Engineer: The target is Immunity protein 50 of a polymorphic toxin system, from Kutzneria.

Target sequence: MSELWSSDRSFHPMQFTVSHSRLVLRGFGDSTEDYIDVEFIGVDRMELSRIMSGGIVLRTVETHEGYRPRESPRALLQVEIEWPGGVGFVAAQLVRVIRHSAGGVDPELVLVEPERAE

Starting minibinder: HFPIEDGAEFDEDTKVEYIVDGDKLILRVEKDGEIAEKVFDLLSEEEQSHTIIVKENGEKKLNHLIVANGVFTLDIKKL

Predicted starting complex, target first:
Amino acid sequence: MSELWSSDRSFHPMQFTVSHSRLVLRGFGDSTEDYIDVEFIGVDRMELSRIMSGGIVLRTVETHEGYRPRESPRALLQVEIEWPGGVGFVAAQLVRVIRHSAGGVDPELVLVEPERAE
Amino acid sequence: HFPIEDGAEFDEDTKVEYIVDGDKLILRVEKDGEIAEKVFDLLSEEEQSHTIIVKENGEKKLNHLIVANGVFTLDIKKL
Repeated sequence: MSELWSSDRSFHPMQFTVSHSRLVLRGFGDSTEDYIDVEFIGVDRMELSRIMSGGIVLRTVETHEGYRPRESPRALLQVEIEWPGGVGFVAAQLVRVIRHSAGGVDPELVLVEPERAE
Repeated sequence: HFPIEDGAEFDEDTKVEYIVDGDKLILRVEKDGEIAEKVFDLLSEEEQSHTIIVKENGEKKLNHLIVANGVFTLDIKKL
């Protein structure tokens, strides 16, 4: 179990697009122009509350109750999303955290997991 | 107008999204400028199950949605 990232914001799923199996969770700050996206690519399974209030912690886990990873050439990340009301789950190839700021500032890539080897 | 019934199959040129809007989960499909939607009540105490088959990069995948009590599970299986 390893913590990837955390935030004090409330998050909720926004959408899942079948193309690239892309899931977006969004946490707004003080305005609709100030938000953080947690983006998963290549999603195999998600188990989500419609809202996760009070902050979230993303953790990689080796096992998740009720999920049986398929044997494949490429292992998926198993990410638990802890929040005061419970624990969500996403199995995916990649997760990114992207911060959007008001005032025309370019979005900031905060996290990519897995990181590329250097 | 085209159906989004349980077990419906969509090809690669159909845009398919699951959108969360408050207490609703909206399955939206769009093809050739036409849009159809199916709405699930996320707060339902009765479990709702719905399956579609989608194609991406020549592969068919089964999307199995389960919705109840403010939560949802989407399981995506390669066929």

Analyst: All structures and outcomes discussed here are computed predictions, and none is a measurement.

Engineer: What does K61Y do? The binder's Lys61, on strand 5, only grazes target Ser21.

Analyst: It ranks lower, so the starting design remains the incumbent. Tyr61 brushes target Arg70 instead. Binder Glu17 gains a hydrogen bond to target Gln15, while binder Val71 and Ile76 lose their packing on target Ser49 and Val43, respectively. The ring seems to find too little surface to repay that disturbance.

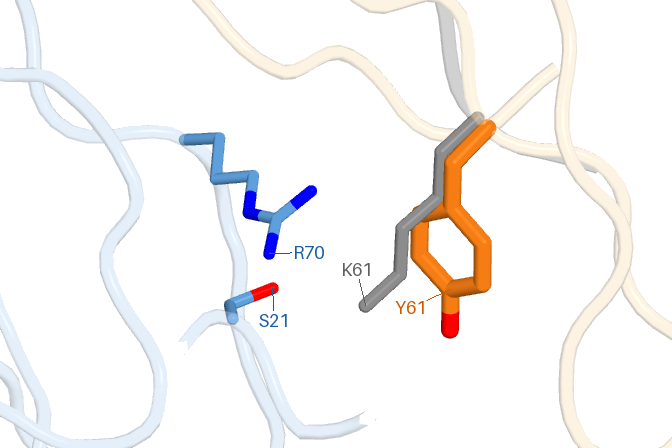
K61Y beside target Ser21 and Arg70, with the old side chain in gray, the new one in orange and target residues in blue. Only one of the repeated predictions is pictured each time, with dashes for its possible hydrogen bonds; the discussion ignores those that don't recur across predictions.

Engineer: And I19K, on strand 1? Binder Ile19 makes glancing contact with target Met14 and Gln15.

Analyst: This variant ranks higher and becomes the incumbent. Lys19 touches the same two residues just as lightly, so the contacts don't explain the gain. Lysine may simply suit a partly exposed position.

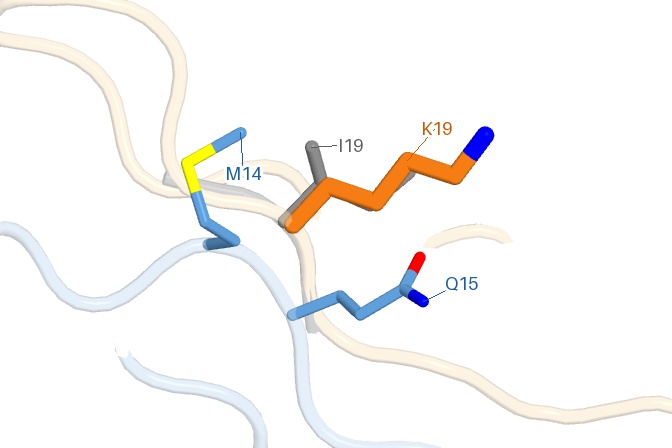
I19K with target Met14 and Gln15.

Engineer: Binder Val54, on strand 4, rests against target Val18. How does V54I fare?

Analyst: Far lower than the incumbent. Ile54 still meets target Val18, and binder Tyr18 now does too, but binder Val71 comes away from target Leu48 and Ser49. The fit may be snug enough that one extra carbon tilts the binder and loosens another part of the interface.

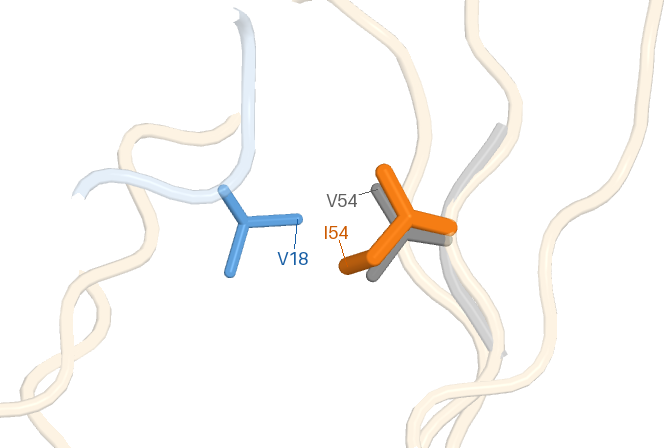
V54I next to target Val18.

Engineer: E17R reverses a charge on strand 1, where binder Glu17 skims target Gln15, Phe16 and Thr17. What follows?

Analyst: The variant ranks far lower. Arg17 keeps those faint contacts, yet binder Val71 loses target Leu48 and Ser49, and the salt bridge from binder Asp75 to target Arg45 breaks. The charge here may influence how the whole binder sits, despite little direct contact.

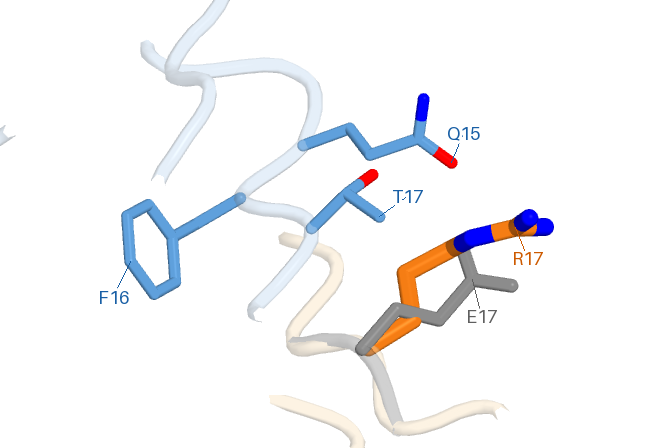
E17R with target Gln15, Phe16 and Thr17.

Engineer: What about E17K together with K19R? Binder Glu17 has those same light contacts, and binder Lys19 grazes target Met14 and Gln15.

Analyst: The pair also ranks far lower. Lys17 settles against target Gln15, while Arg19 stays as peripheral as the lysine it replaces. The binder loses the same Val71 packing and Asp75 salt bridge as with E17R. That resemblance points toward position 17, though this variant cannot separate the two changes.

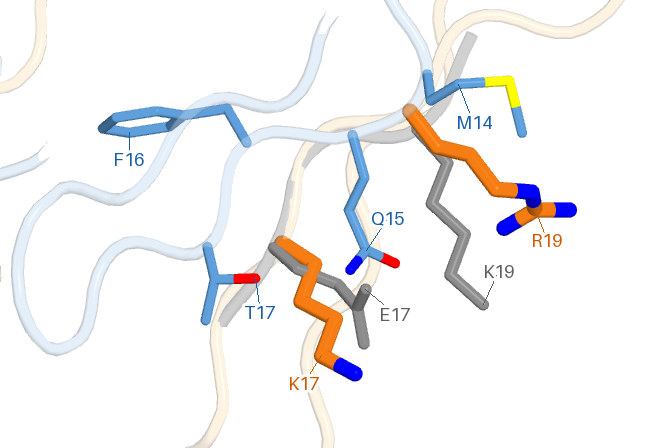
E17K and K19R with target Met14, Gln15, Phe16 and Thr17.

Engineer: Two binder loop residues meet target Arg50: Leu42 lies against it, and Gly70 forms a backbone-to-backbone hydrogen bond with it. What happens with L42F and G70Y?

Analyst: Together they rank far lower. The prediction gives no reliable placement for the binder, so there are no new contacts to interpret. Two aromatic rings could crowd the arginine, or the loop could need glycine's flexibility. Either change might be responsible.

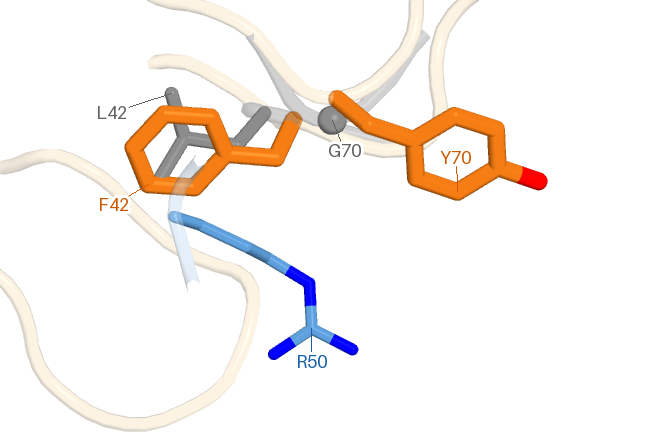
G70Y and L42F near target Arg50, with the variant laid onto the earlier design's pose.

Engineer: Binder Leu62, on strand 5, has no consistent contact with the target. Where does L62K land?

Analyst: It ranks far higher, and the incumbent now carries I19K and L62K. Lys62 has no consistent target contact either, so the interface offers no explanation. Replacing a greasy side chain with a charged one might favor the binder's own fold or improve its overall charge balance.

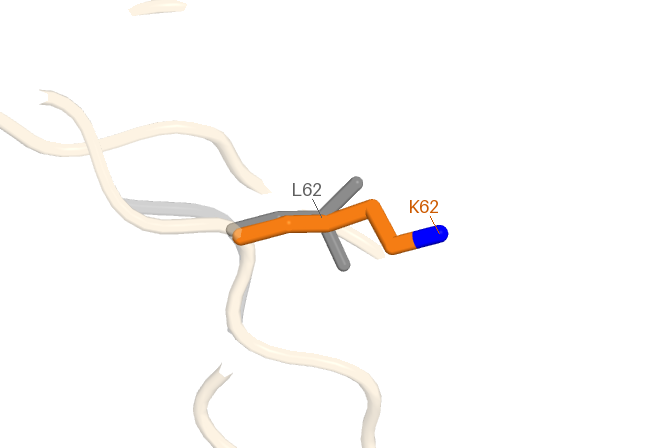
L62K, with no target residue close enough to be drawn.

Engineer: On that background, what does E17K do alone? Binder Glu17 now just brushes target Phe16 and Thr17.

Analyst: It ranks far lower. Lys17 lies against target Leu48, on a different strand from its former neighbors, which suggests a shifted pose. Binder Leu42 loses target Arg50, and binder Val71 loses target Ser49. With arginine and lysine each unfavorable alone, the likely problem is adding positive charge here or removing the negative one.

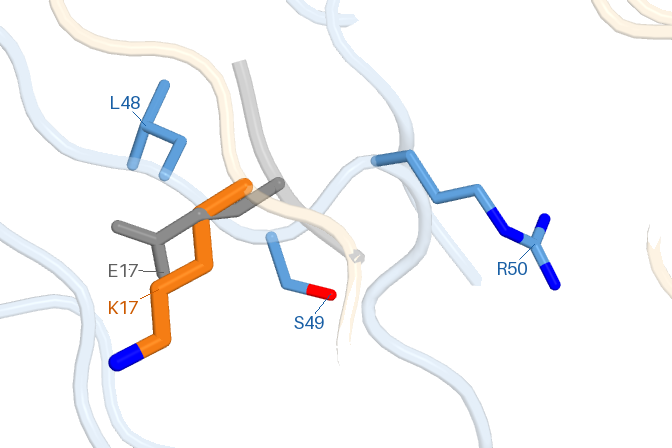
E17K with target Leu48, Ser49 and Arg50, with the old binder laid onto the new pose.

Engineer: How about K19I with E56M? Binder Lys19 grazes target Met14 and Gln15. Binder Glu56, on strand 4, leans on target Ser19 and hydrogen-bonds to the backbone of target His20.

Analyst: The combination ranks higher, and both changes pass into the incumbent. Met56 gives up the hydrogen bond but covers target Val18 as well as Ser19, and binder Glu17 now rests on target Thr17. The restored Ile19 keeps only light contacts. A flexible, nonpolar methionine plausibly suits the valine surface, especially as lysine was earlier preferred at 19, but no variant isolates E56M.

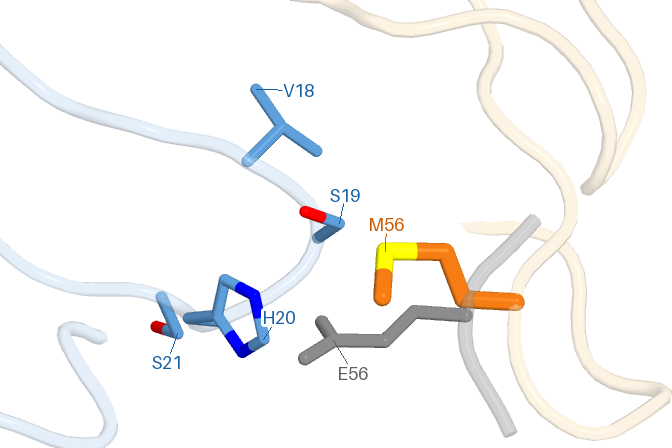
E56M with target Val18, Ser19, His20 and Ser21.

Engineer: Binder Val16, on strand 1, sits against target Val18 and shares a backbone hydrogen bond with it. What comes of V16L?

Analyst: The ranking hardly moves, and the incumbent keeps valine. Leu16 preserves both interactions. A backbone bond needs no particular side chain, and the larger one apparently adds nothing useful.

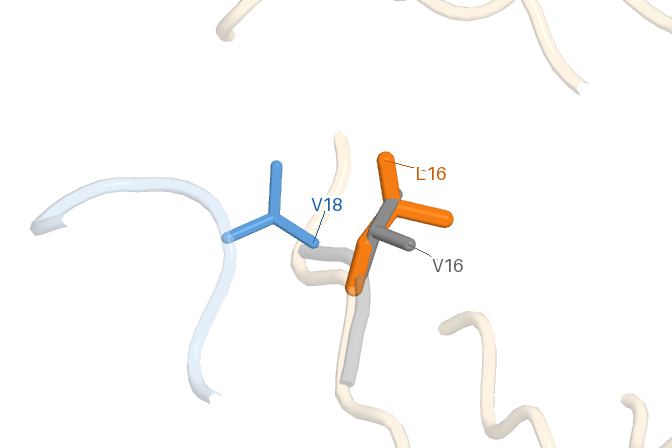
V16L beside target Val18.

Engineer: Take E17Y with Y18I. Binder Glu17 rests on target Thr17, while binder Tyr18 pairs its backbone with target Phe16 and packs against target Phe16 and Val18.

Analyst: That variant ranks far lower, and its position on the target is too uncertain to describe. Isoleucine may fail to cover the hydrophobic surface under the tyrosine ring, and the negative charge at binder position 17 is gone again. Their shares of the loss are unknown.

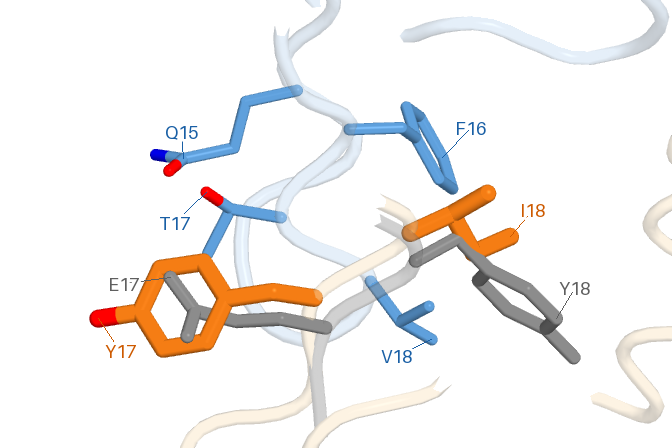
Y18I and E17Y with target Gln15, Phe16, Thr17 and Val18.

Engineer: What about V16M, given binder Val16's packing and backbone bond with target Val18?

Analyst: It comes out about level with the incumbent and is not kept. Met16 makes the same two interactions, and its longer reach finds no further partner, which probably explains the tie.

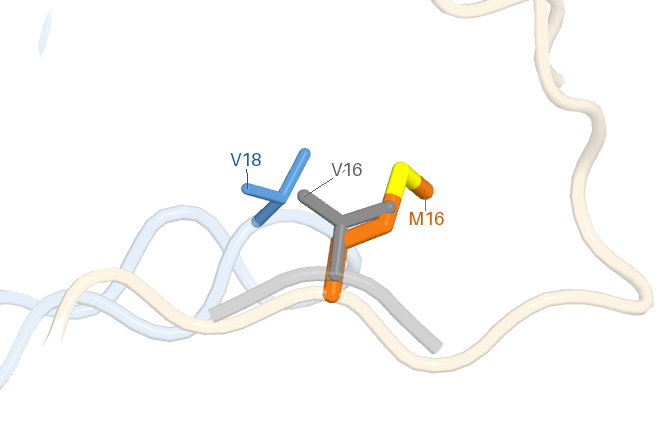
V16M beside target Val18.

Engineer: D13N changes a binder loop residue with no lasting target contact. It comes with V71R on strand 6, where binder Val71 lies across target Leu48 and Ser49. How do they do?

Analyst: They rank about the same as the incumbent, so neither carries forward. Asn13 still has no lasting contact. Arg71 retains the packing and adds a hydrogen bond to the backbone of target Val87. Its aliphatic stem can presumably stand in for valine, but the extra bond brings no net gain in this pair.

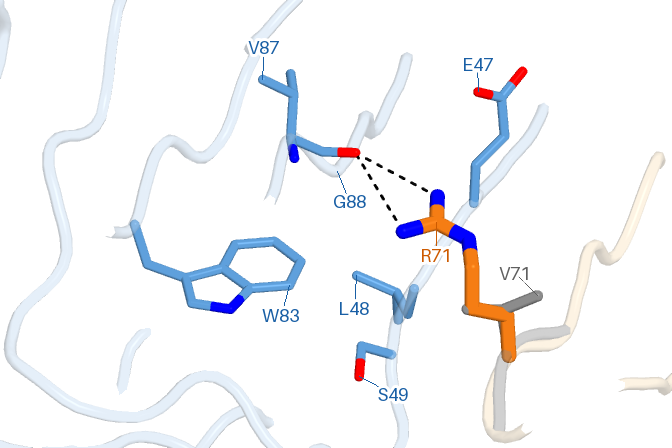
V71R with target Glu47, Leu48, Ser49, Trp83, Val87 and Gly88.

Engineer: And V20D with G70M? Binder Val20, on strand 1, contacts target Pro13 and pairs its backbone with target Met14. Binder Gly70 has its backbone bond to target Arg50.

Analyst: This pair ranks far lower. Asp20 touches target Pro13 and Arg50 but loses the bond to Met14, whereas Met70 keeps its backbone bond. Aspartate is a poor strand former and costly to bury, so it may fray the pairing. Losing the glycine could also contribute.

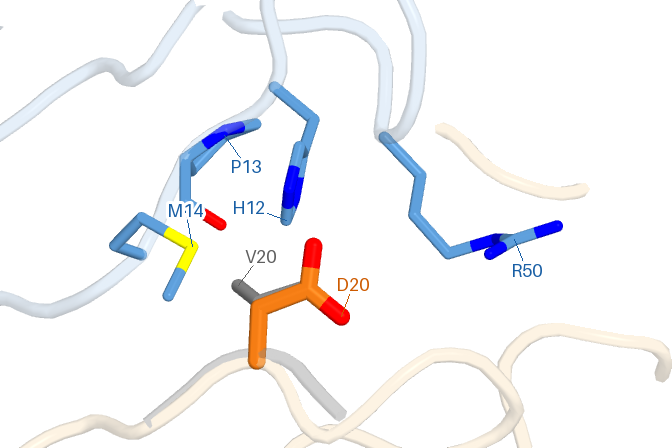
V20D with target His12, Pro13, Met14 and Arg50.

Engineer: On strand 6, binder Leu74 nestles against target Phe16 and Met46, with a backbone bond to the latter. What does L74I give?

Analyst: Roughly the same rank, so leucine stays. Ile74 holds both interactions with target Met46 but no longer packs against Phe16. That contact appears dispensable as long as a hydrophobic residue maintains the strand pairing.

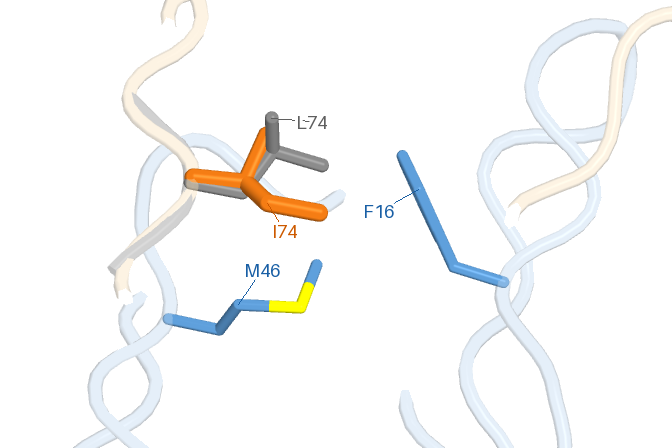
L74I with target Phe16 and Met46.

Engineer: Binder Phe72, on the same strand, contacts target Pro13, Met46 and Leu48, and pairs its backbone with Leu48. How does F72Y compare?

Analyst: The two are about even, and the incumbent stands. Tyr72 reproduces all those interactions. The ring probably does the work, with the hydroxyl accommodated but of no evident use.

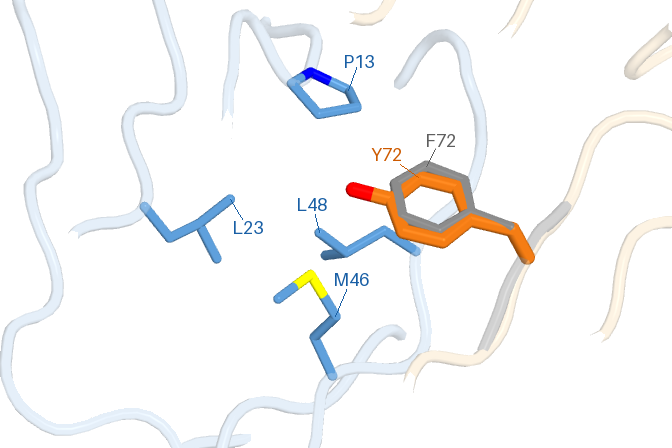
F72Y with target Pro13, Leu23, Met46 and Leu48.

Engineer: V16T puts a hydroxyl where binder Val16 touches target Val18 and bonds to its backbone. What is the result?

Analyst: The rank is essentially unchanged, and valine remains. Thr16 keeps the packing and the bond. Since leucine, methionine and threonine all match valine, the backbone pairing seems to matter more here than the exact side chain.

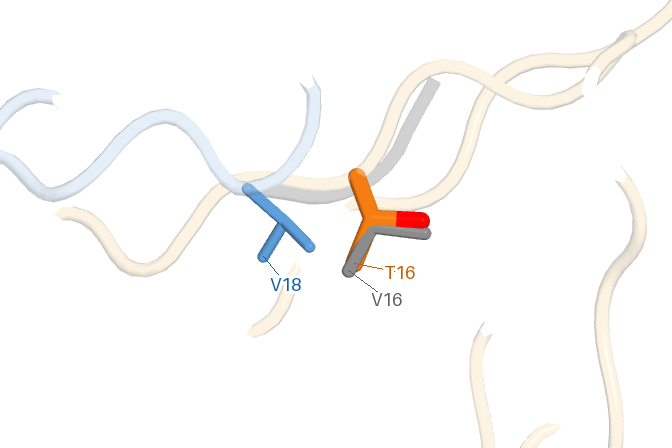
V16T beside target Val18.

Engineer: Binder Leu42 lies against target Arg50. What does L42E do?

Analyst: It ranks far lower. Glu42 still contacts the arginine, but no salt bridge appears despite the opposite charges. Leucine may be covering the nonpolar part of that side chain, where glutamate would shed water without compensation. Repulsion from binder Asp23, which forms a salt bridge with target Arg50 in the incumbent, is another possibility.

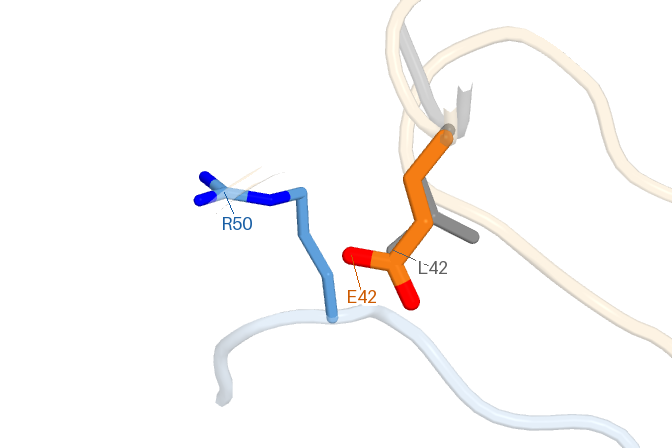
L42E next to target Arg50.

Engineer: G70A adds a methyl group where binder Gly70 bonds to the backbone of target Arg50. How does it rank?

Analyst: Far lower, with no dependable pose for the binder. Such a large effect from so small a change suggests that the loop favors backbone angles easiest for glycine, or has little spare room. That fits the paired variants containing G70Y and G70M too, although Met70 does keep the bond.

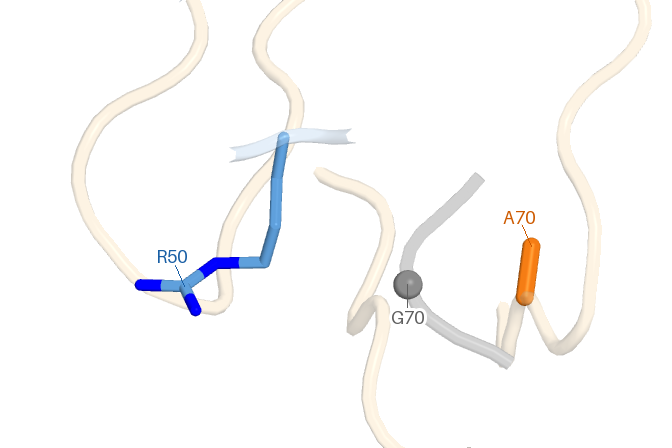
G70A near target Arg50, with the variant laid onto the earlier design's pose.

Engineer: Which design is best overall?

Analyst: The incumbent carrying E56M and L62K, with position 19 back at its original isoleucine. It ranks far higher than the start, and its interface is predicted with confidence.

Final sequence: HFPIEDGAEFDEDTKVEYIVDGDKLILRVEKDGEIAEKVFDLLSEEEQSHTIIVKMNGEKKKNHLIVANGVFTLDIKKL

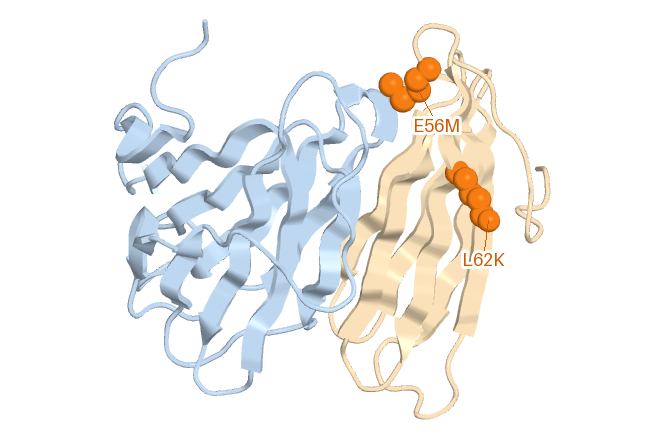
The whole final complex, with the target in pale blue, the binder in pale orange and the side chains changed by E56M and L62K as orange spheres.

Engineer: What does this target want from a binder?

Analyst: The predictions favor backbone pairing along two target strands, with hydrophobic packing between them. On one side, binder Val16, Tyr18 and Val20 bond to target Val18, Phe16 and Met14. On the other, binder Gly70, Phe72, Leu74 and Ile76 bond to target Arg50, Leu48, Met46 and Asp44. Binder Asp23 and Asp75 add salt bridges to target Arg50 and Arg45, and binder Leu42 and Leu43 lie against target Arg50.

Within the binder, single changes support glycine at 70, leucine over glutamate at 42, valine over isoleucine at 54, and glutamate over a positive residue at 17. Lysine is strongly favored over leucine at 62, though it makes no steady contact. Methionine at 56, tyrosine at 18 and valine at 20 also look favorable, on the weaker evidence of paired changes. There is latitude at 16, while 72 accepts phenylalanine or tyrosine and 74 leucine or isoleucine.

For predicted binding, the things to avoid in the binder are positive charge at 17, extra bulk at 54, any side chain at 70, and an acid at 42 or possibly 20, even with the target's Arg50 close by.